# Designing an antibody Fv against a Streptomyces nucleotide pyrophosphohydrolase

Target, a nucleotide pyrophosphohydrolase from an unclassified Streptomyces: MKEVSLQALSFRAIEIRNLYNERNQREIGKPWATEDLMLGFVVDVGDLARTVMAQEGLREMKNADATLRHELADCLWSLLVIADEYRIPLHEIFPEQMDRLEKKILET

Starting Fv, with the heavy and light chains each numbered sequentially: VH: EVQLVESGGGLVQPGGSLRLSCAASGFTDYKPEYHWVRQAPGKGLEWVAYISVSVDHTSYADSVKGRFTISADTSKNTAYLQMNSLRAEDTAVYYCARSRGFGPSGGFGFILYWGQGTLVTVSS VL: DIQMTQSPSSLSASVGDRVTITCRASQSILSLLAWYQQKPGKAPKLLIYSASNLLSGVPSRFSGSRSGTDFTLTISSLQPEDFATYYCQQYSLFTPWTFGQGTKVEIK

Backbone model:
């Protein structure tokens, strides 16, 4: 199984955003703004929450297992493209944040 | 080209039932979300019902809760509005609509796509 | 529920007039507001989304703006085809998604 870097996933997510924005140009006349992408992420988080509740038996849903996979991927896509909008290199920032949290947790 | 076509409107007596259909074609969203919006003769627009098909989430205006049921059949690209216990004040043109979302999400957002409407008349 | 108060309910204007229609939200909806035009016997048609984004193909004489919870649709120079009823609609994160009462623009 090949490992795929977070940076490679970010480039792939950006390619998909560009394809969506080509369609957006035809349908609404402009690309998505950053706030549009953020609102899409909030929707994806809500859908993920409903799906997690279904996997835990707290609500009914058809195809909850397959939906969980798709909703997790959609949430990741949103985070990757929002980070790109602000030119934040998540592949650098995430390890740094994990190191900060570890230090805080280990403090007595 | 995207298209929404409503059907199933007609004349019905108070207390009766009617089922509206909305056939969708040309849409490429993988998370379809449908709305029903109605307009009584000479009146404004009223949002009625919503379904997010992918997560089986529905919502209704208070005026129709318990009487109307929105559903969808993804294999037929069709949404439905089952209307029970109809009242004279339910008389309206009923529009099927789809919102345009942001990102891969199809539903959250403004309504971009409207059908032409189907008339429901509730009268003795 | 979020109430949308639209004013005026009707107005009379001449071709060439500047027309302003307002909607006020009962609570914050950010910029999650759309404007629709409806002609008799026709389905509504989207003009503006996200308070100020003009849909492709809508004439540039239409514009939208936001100040807090107050939203404005402006037609800079009314044309014969603009005599119609206009509705605002909020599409905030939670239902119900409510419409303003409508504004009928009539020829003077």
């Amino acid at each position: 199984m090949k490992e795929v870097s977070l940076q490679a996933l970010s480039f792939r997510a950006i390619e998909i955003r560009n394809l969506y924005n080509e369609r957006n140009q035809r349908e609404i006349g402009k690309p998505w703004a950053t706030e549009d992408l953020m609102l899409g992420f909030v929707v994806d988080v809500g859908d993920l929450a409903r799906t997690v509740m279904a996997q835990e038996g707290l609500r009914e849903m058809k195809n909850a297992d397959a939906t969980l996979r798709h909703e997790l991927a959609d949430c990741l896509w949103s985070l990757l493209v929002i980070a790109d909008e602000y030119r934040i290199p998540l592949h650098e920032i995430f390890p740094e944040q994990m190191d900060r949290l570890e230090k805080k947790i280990l403090e007595t | 080209e995207v298209q929404l076509v409503e059907s199933g409107g007609g004349l019905v007596q108070p207390g009766g039932s009617l089922r509206l259909s909305c056939a969708a074609s040309g849409f490429t969203d993988y998370k379809p979300e449908y709305h029903w919006v109605r307009q009584a003769p000479g009146k404004g627009l009223e949002w009625v019902a919503y379904i997010s098909v992918s997560v089986d989430h529905t919502s209704y205006a208070d005026s129709v809760k318990g009487r109307f049921t929105i559903s969808a059949d993804t294999s037929k690209n069709t949404a439905y509005l089952q209307m029970n216990s109809l009242r004279a004040e339910d008389t309206a043109v009923y529009y099927c609509a789809r919102s345009r979302g942001f990102g891969p999400s199809g539903g959250f957002g403004f309504i971009l796509y409207w059908g032409q409407g189907t008339l429901v008349t509730v009268s003795s | 529920d979020i109430q949308m108060t639209q004013s005026p309910s009707s107005l009379s204007a001449s071709v060439g007039d500047r027309v302003t229609i307002t909607c006020r939200a009962s609570q914050s909806i950010l910029s999650l507001l759309a404007w629709y035009q409806q002609k008799p016997g026709k389905a509504p048609k989207l003009l503006i989304y996200s308070a100020s984004n003009l849909l492709s193909g809508v004439p540039s004489r239409f514009s939208g703006s936001r100040s807090g919870t107050d939203f404005t649709l402006t037609i800079s120079s009314l044309q014969p085809e603009d005599f119609a009823t206009y509705y605002c609609q909020q599409y905030s994160l939670f239902t119900p998604w409510t419409f303003g009462q409508g504004t009928k623009v009539e020829i003077k």

Nothing here was measured; all structures and effects on binding are computed predictions.

Round 1. Tyrosine went in place of heavy Arg100, glycine in place of heavy Pro104, and arginine in place of light Ser31. Heavy Arg100 had bonded to the target's Asn24 and Glu27 but sat near its like-charged Arg23. Heavy Pro104 had rested on target Asp74 and Trp77, while light Ser31 had no steady partner. The variant's predicted affinity exceeded that of the starting design, and it was carried forward. Heavy Tyr100 kept a hydrogen bond to Asn24 and lay against Glu27 and Ile28, the heavy Gly104 backbone bonded to Tyr20, and light Arg31 paired with Glu35. Relieving repulsion and adding a salt bridge may both have helped.

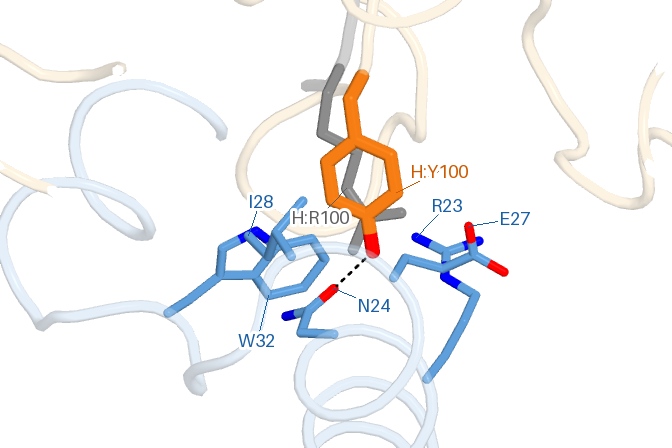
Tyrosine (orange) in place of heavy Arg100 (gray), with target Arg23, Asn24, Glu27, Ile28 and Trp32 (blue). In every panel, a dashed line is a polar contact in that particular model; the text follows the consensus of the predictions, so the two can differ.

Round 2. Arginine went in place of heavy Lys31, serine in place of heavy Gly104, and glycine in place of heavy Ser105. The lysine had formed salt bridges with target Asp44, Asp47, Glu71 and Asp74, the glycine had bonded to Tyr20, and the serine had grazed Val43 and Asp44. According to the model, binding decreased. Heavy Ser104 bonded to Asp74 instead of Tyr20, and the heavy Gly105 backbone reached Asp44, but heavy Arg31 missed Asp44. Lysine's compact charge may fit this acidic cluster better.

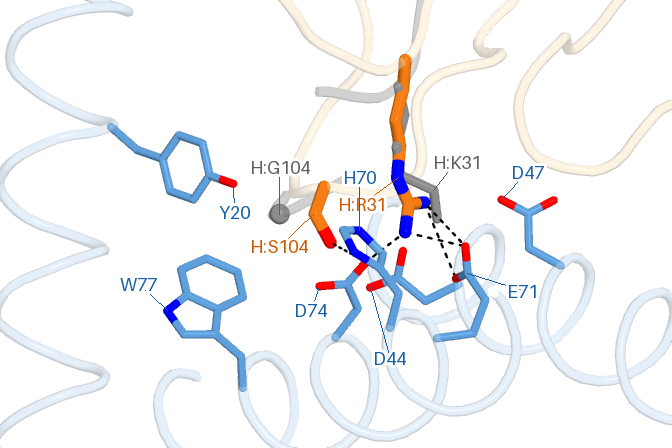
Arginine in place of heavy Lys31 and serine in place of heavy Gly104, with target Tyr20, Asp44, Asp47, Glu71 and Asp74.

Round 3. Tryptophan went in place of heavy Asp29, which had brushed target Arg23; histidine in place of light Arg31, the partner of Glu35; and tyrosine in place of light Leu55, which lay on Ile28. These replacements were predicted to preserve affinity, and the best design so far stood. Heavy Trp29 packed against Tyr20 and Arg23, and light Tyr55 stayed on Ile28, but light His31 lost the salt bridge. Gains and losses perhaps cancelled.

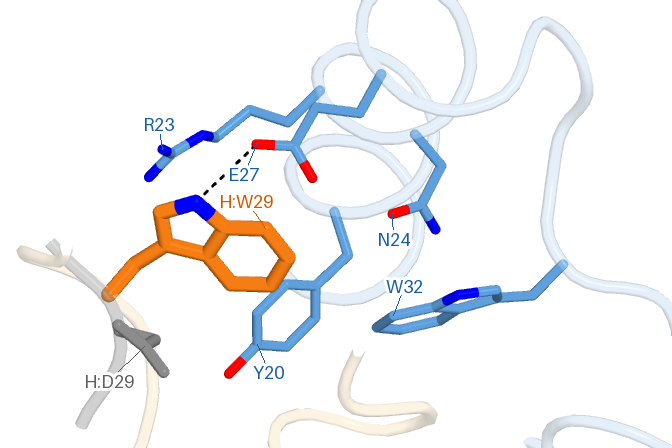
Tryptophan in place of heavy Asp29, with target Tyr20 and Arg23.

Round 4. Isoleucine went in place of heavy Phe110, which had leaned on target Ile28, and glycine in place of light Arg31, paired with Glu35. The pair yielded a looser predicted binder and was dropped. The model could not place this variant reliably, so any reason is tentative, but a ring and a salt bridge had been given up together.

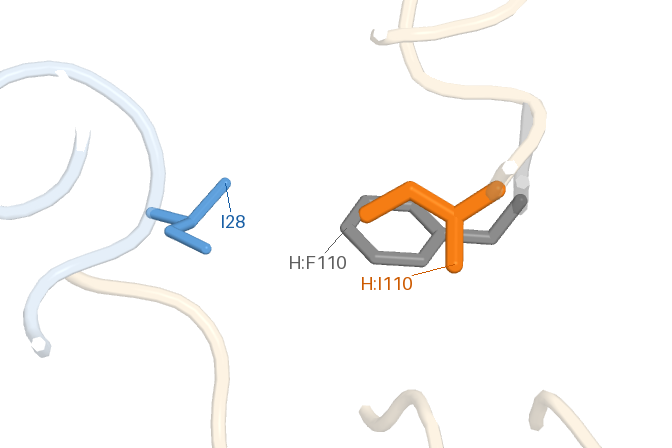
Isoleucine in place of heavy Phe110, with target Ile28.

Round 5. Methionine went in place of heavy Phe102, which had sat against target Trp32 and Asp36, and threonine in place of light Ser56, which had skimmed Ile28 and Gly29. In computed binding, the variant held a large advantage and became the best design so far. Heavy Met102 kept the ring's contacts and also reached Ile28, while light Thr56 and light Tyr49 hydrogen-bonded to the backbone of Gly29 and Ile28, respectively. A flexible hydrophobic side chain and a firmer hold on exposed backbone could each have contributed.

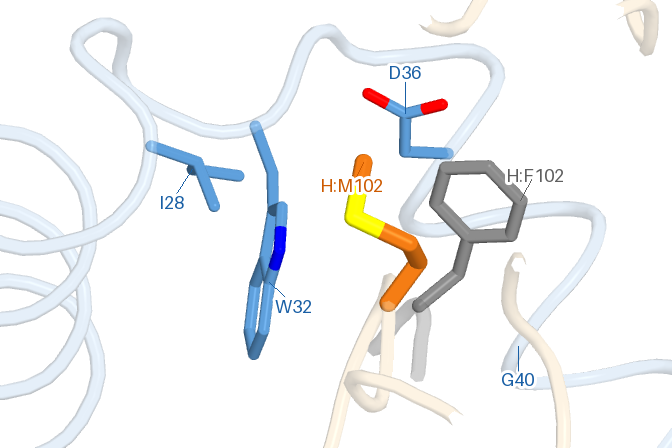
Methionine in place of heavy Phe102, with target Ile28, Trp32, Asp36 and Gly40.

Round 6. Aspartate went in place of heavy Gly103, which had loosely touched target Trp32, Asp36, Gly40, Trp77 and their neighbours. Leucine went in place of light Tyr49, which had packed on Ile28 and bonded to its backbone. Together they hurt predicted binding badly and were discarded. Heavy Asp103 lay against Trp32 and Trp77, probably a poor setting for a charge, and light Leu49, lacking a hydroxyl, lost the backbone bond and rested on Lys30.

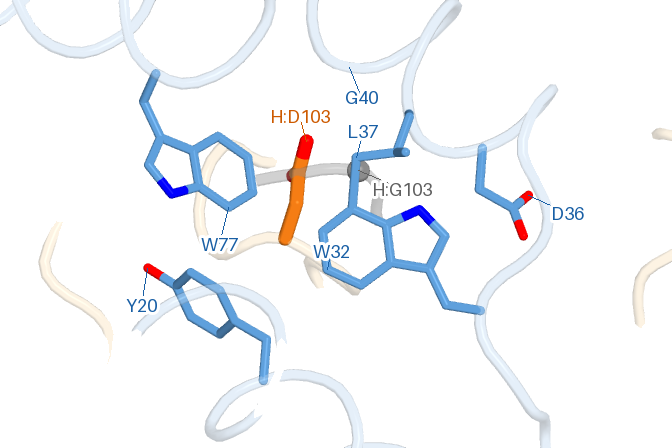
Aspartate in place of heavy Gly103, with target Tyr20, Trp32, Asp36 and Trp77.

Round 7. Phenylalanine went in place of both heavy Tyr30, in faint contact with target His70 and Asp74, and heavy Gly103, near Trp32 and Trp77. Predicted affinity trailed that of the best design so far. Heavy Phe30 only brushed Tyr20. Heavy Phe103 packed against Tyr20, Asp74 and Trp77, but heavy Met102 came off Ile28, suggesting that the added bulk shifted the loop.

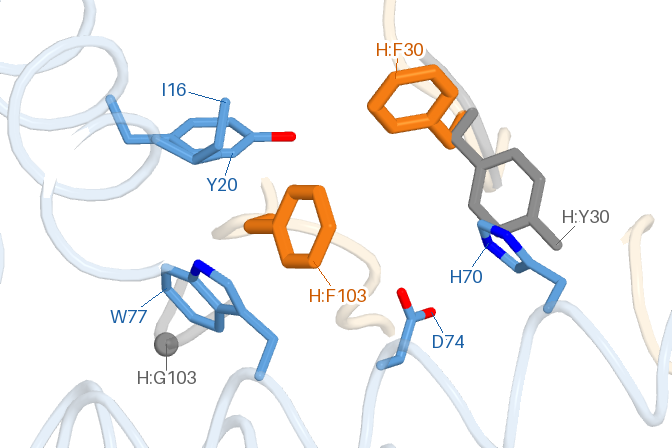
Phenylalanine in place of heavy Gly103 and heavy Tyr30, with target Tyr20, His70, Asp74 and Trp77, the old binder laid onto the new pose.

Round 8. Alanine went in place of heavy Tyr100, which had hydrogen-bonded to target Arg23 and Asn24 and covered Glu27 and Ile28, and isoleucine in place of light Leu55, also on Ile28. According to the model, binding fell steeply, so neither was kept. Light Ile55 retained its contact, whereas heavy Ala100 hardly reached the target, making the missing tyrosine the likelier cause.

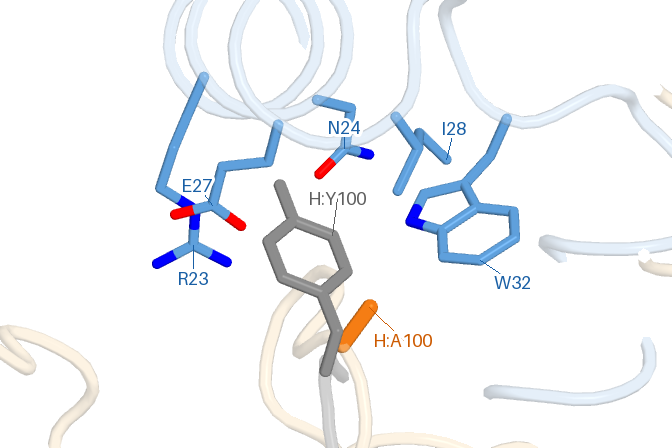
Alanine in place of heavy Tyr100, with target Arg23, Asn24, Glu27 and Ile28.

Round 9. Isoleucine went in place of heavy Phe108, which had spanned target Leu39, Gly40 and Val43, and glutamate in place of light Leu55, on Ile28. The pair was predicted to reduce affinity greatly and was set aside. No trustworthy pose emerged. A flat ring may suit the shallow surface over Gly40, and a carboxylate would be an unlikely partner for Ile28.

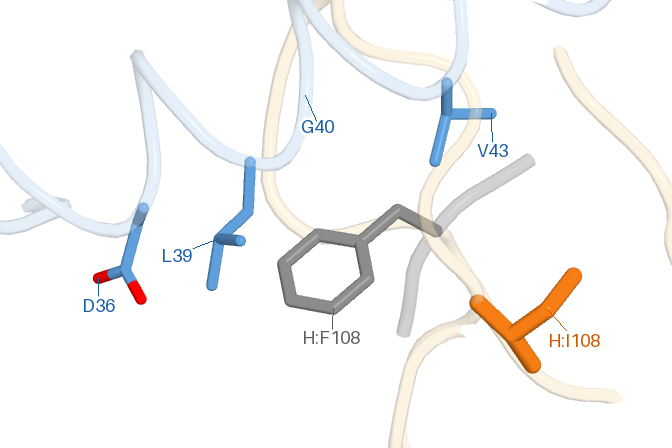
Isoleucine in place of heavy Phe108, laid onto the earlier design's pose, with target Asp36, Leu39, Gly40 and Val43.

Round 10. Valine went in place of heavy Pro32, which had no steady target contact, and threonine in place of heavy Ser54, which had grazed target Met61 and Thr67. This yielded a tighter predicted binder, and both were carried forward. Neither position changed its contacts, although heavy Asp29 gained a salt bridge to Arg23. The contacts explain little here; loop shape may have mattered.

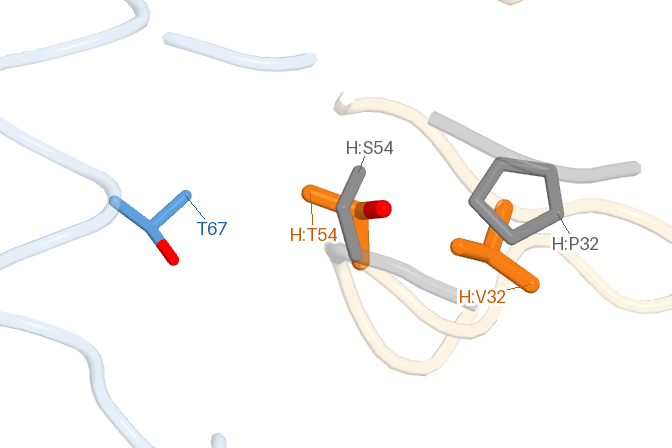
Threonine in place of heavy Ser54 and valine in place of heavy Pro32, with target Thr67.

Round 11. Phenylalanine went in place of heavy Tyr100, bonded to target Arg23 and Asn24, and histidine in place of heavy Gly103, near Trp32 and Trp77. The predicted advantage stayed with the best design so far. Heavy Phe100 packed broadly but lost the hydrogen bonds, and although heavy His103 bonded to Tyr20, heavy Met102 left Asp36. The missing hydroxyl, a crowded loop, or both could be responsible.

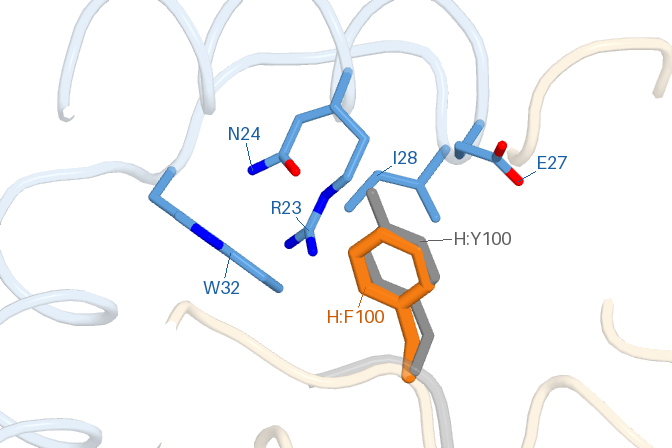
Phenylalanine in place of heavy Tyr100, with target Arg23, Asn24, Glu27, Ile28 and Trp32.

Round 12. Arginine went in place of both heavy Val55 and heavy Gly103. The valine had nestled against target Asp47, Arg50 and Met61, its backbone bonded to Arg59; the glycine had lain near Trp32 and Trp77. The replacements severely hurt predicted binding and were dropped. The pose was uncertain, but arginine may be too large for either site, and at heavy 55 it could face repulsion from Arg50.

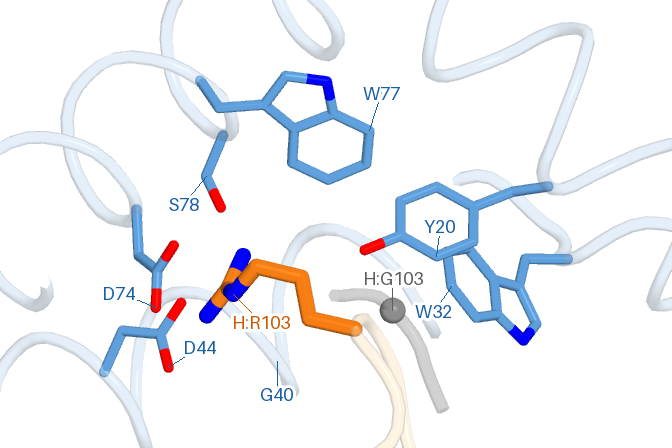
Arginine in place of heavy Gly103, laid onto the earlier design's pose, with target Trp32, Asp44, Asp74 and Trp77.

Round 13. Phenylalanine went in place of heavy Tyr30, now resting on target His70, and tyrosine in place of light Leu54, which had scarcely reached Ile28. Computed affinity fell short of the best design so far. Both new residues kept the old contacts, and heavy Ser105 exchanged Asp74 for Asp44, leaving no clear explanation.

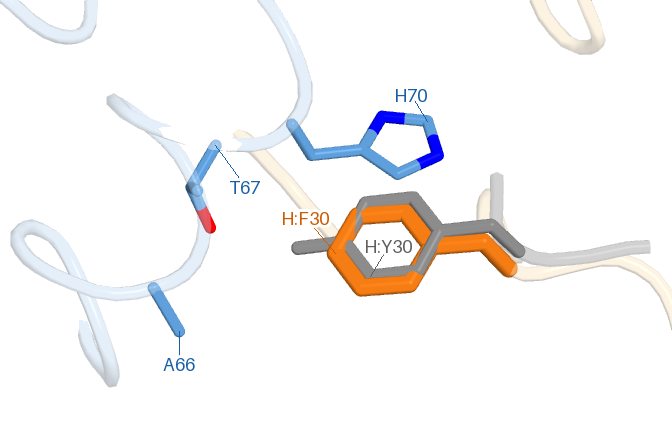
Phenylalanine in place of heavy Tyr30, with target Ala66, Thr67 and His70.

Round 14. Threonine went in place of heavy Val55, leucine in place of heavy Phe108, and phenylalanine in place of light Thr56. The old residues had, respectively, packed on target Asp47, Arg50 and Met61, covered Leu39 and Val43, and bonded to the backbone of Arg26 and Gly29. According to the model, binding decreased sharply, and none was kept. Heavy Thr55 lost Arg50 and the backbone bond to Arg59, and heavy Leu108 merely brushed Val43. Light Phe56 lay on Ile28 and Gly29, with a backbone bond to Ile28, but lacked the hydroxyl. Several anchors apparently loosened at once.

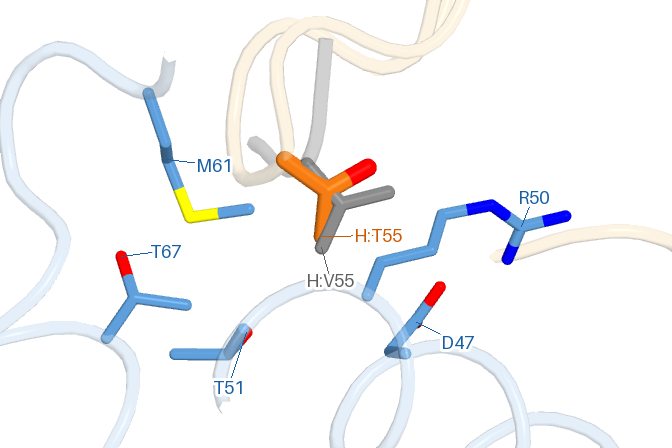
Threonine in place of heavy Val55, with target Asp47, Arg50 and Met61.

Round 15. Leucine went in place of heavy Tyr30, on target His70, and histidine in place of heavy Tyr100, bonded to Arg23 and Asn24. The pair was predicted to reduce affinity markedly and was discarded. Heavy Leu30 found no steady partner, and heavy His100 bonded to Glu27 and Trp32 instead. Both sites may need tyrosine's reach.

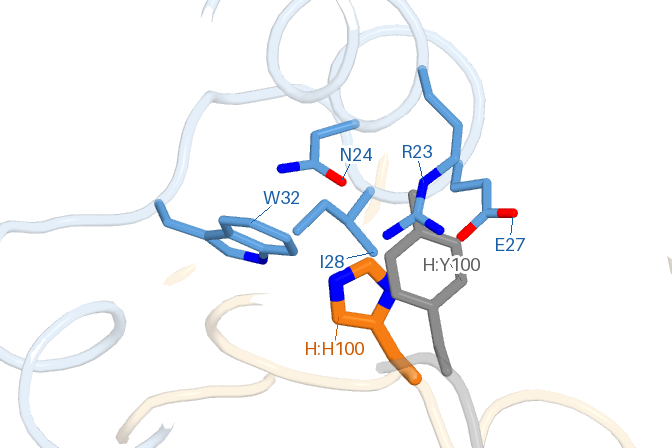
Histidine in place of heavy Tyr100, with target Arg23, Asn24, Glu27 and Trp32.

Round 16. Aspartate went in place of heavy Tyr100, which had covered target Glu27 and Ile28, and tryptophan in place of heavy Gly103, near Trp32 and Trp77. This yielded a far looser predicted binder, which was not kept. With no dependable pose, repulsion from Glu27 and crowding by the tryptophan remain conjectures.

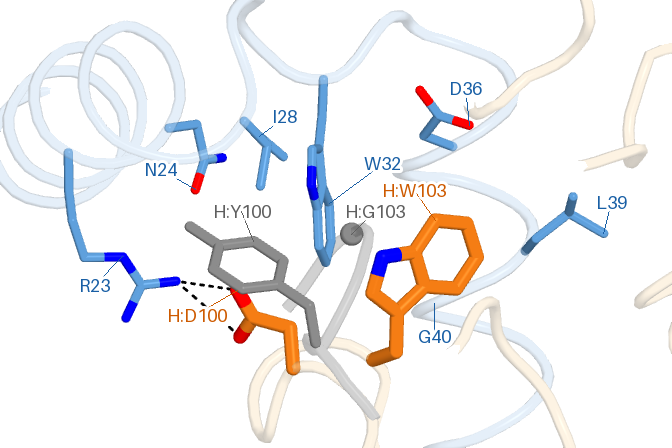
Aspartate in place of heavy Tyr100 and tryptophan in place of heavy Gly103, with target Arg23, Asn24, Ile28 and Trp32.

Round 17. Tyrosine went in place of light Arg31, the salt-bridge partner of target Glu35, and proline in place of light Trp97, which had no steady contact. The predicted advantage went to the variant, and both were kept. Light Tyr31 lay across Glu35, Asp36 and Leu39, hydrogen-bonding to the Asp36 side chain and the backbone of both acidic residues. That broader fit probably outweighed the lost salt bridge, though light Pro97, still away from the target, may have contributed indirectly.

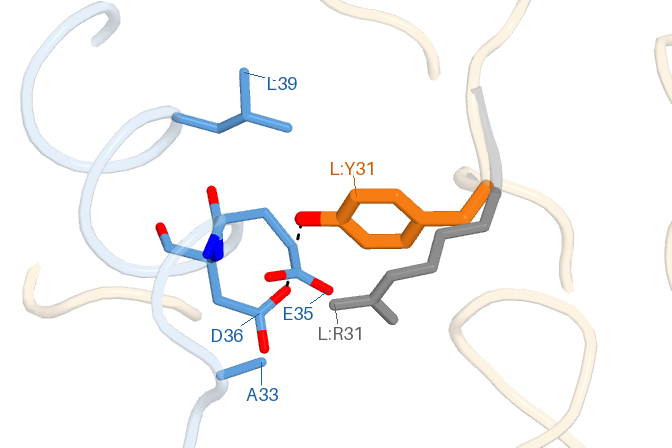
Tyrosine in place of light Arg31, with target Glu35, Asp36 and Leu39.

This was the best design overall, with a confidently modelled interface and predicted binding far stronger than at the start: VH: EVQLVESGGGLVQPGGSLRLSCAASGFTDYKVEYHWVRQAPGKGLEWVAYISVTVDHTSYADSVKGRFTISADTSKNTAYLQMNSLRAEDTAVYYCARSYGMGGSGGFGFILYWGQGTLVTVSS VL: DIQMTQSPSSLSASVGDRVTITCRASQSILYLLAWYQQKPGKAPKLLIYSASNLLTGVPSRFSGSRSGTDFTLTISSLQPEDFATYYCQQYSLFTPPTFGQGTKVEIK

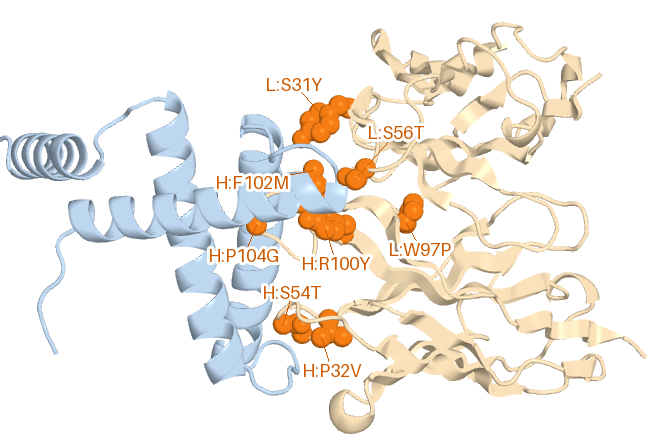
The final complex, with the target pale blue, the binder pale orange, and side chains changed from the start as orange spheres.

The predictions favor side chains that both pack and hydrogen-bond on this target, although no replacement was tested alone. They favor tyrosine at heavy 100 for the target's Arg23 to Ile28 stretch, at light 31 for Glu35 to Leu39, and at heavy 30 for Thr67 and His70. Target Ile28 suits a hydrophobic surround of heavy Phe110, light Leu55 and light Tyr49, with the latter and light Thr56 bonding to nearby backbone. Flexible heavy Met102 fits against Trp32, and flat heavy Phe108 covers Leu39 to Val43. The acidic cluster of Asp44, Asp47 and Glu71 favors lysine at heavy 31, while compact heavy Val55, with heavy Asp56 and heavy His57, holds the region from Arg50 to Lys62.

The predictions argue against any of the side chains tried at heavy Gly103, against giving up the rings of heavy Tyr100, heavy Phe108 or heavy Phe110, and against placing charge beside target Ile28.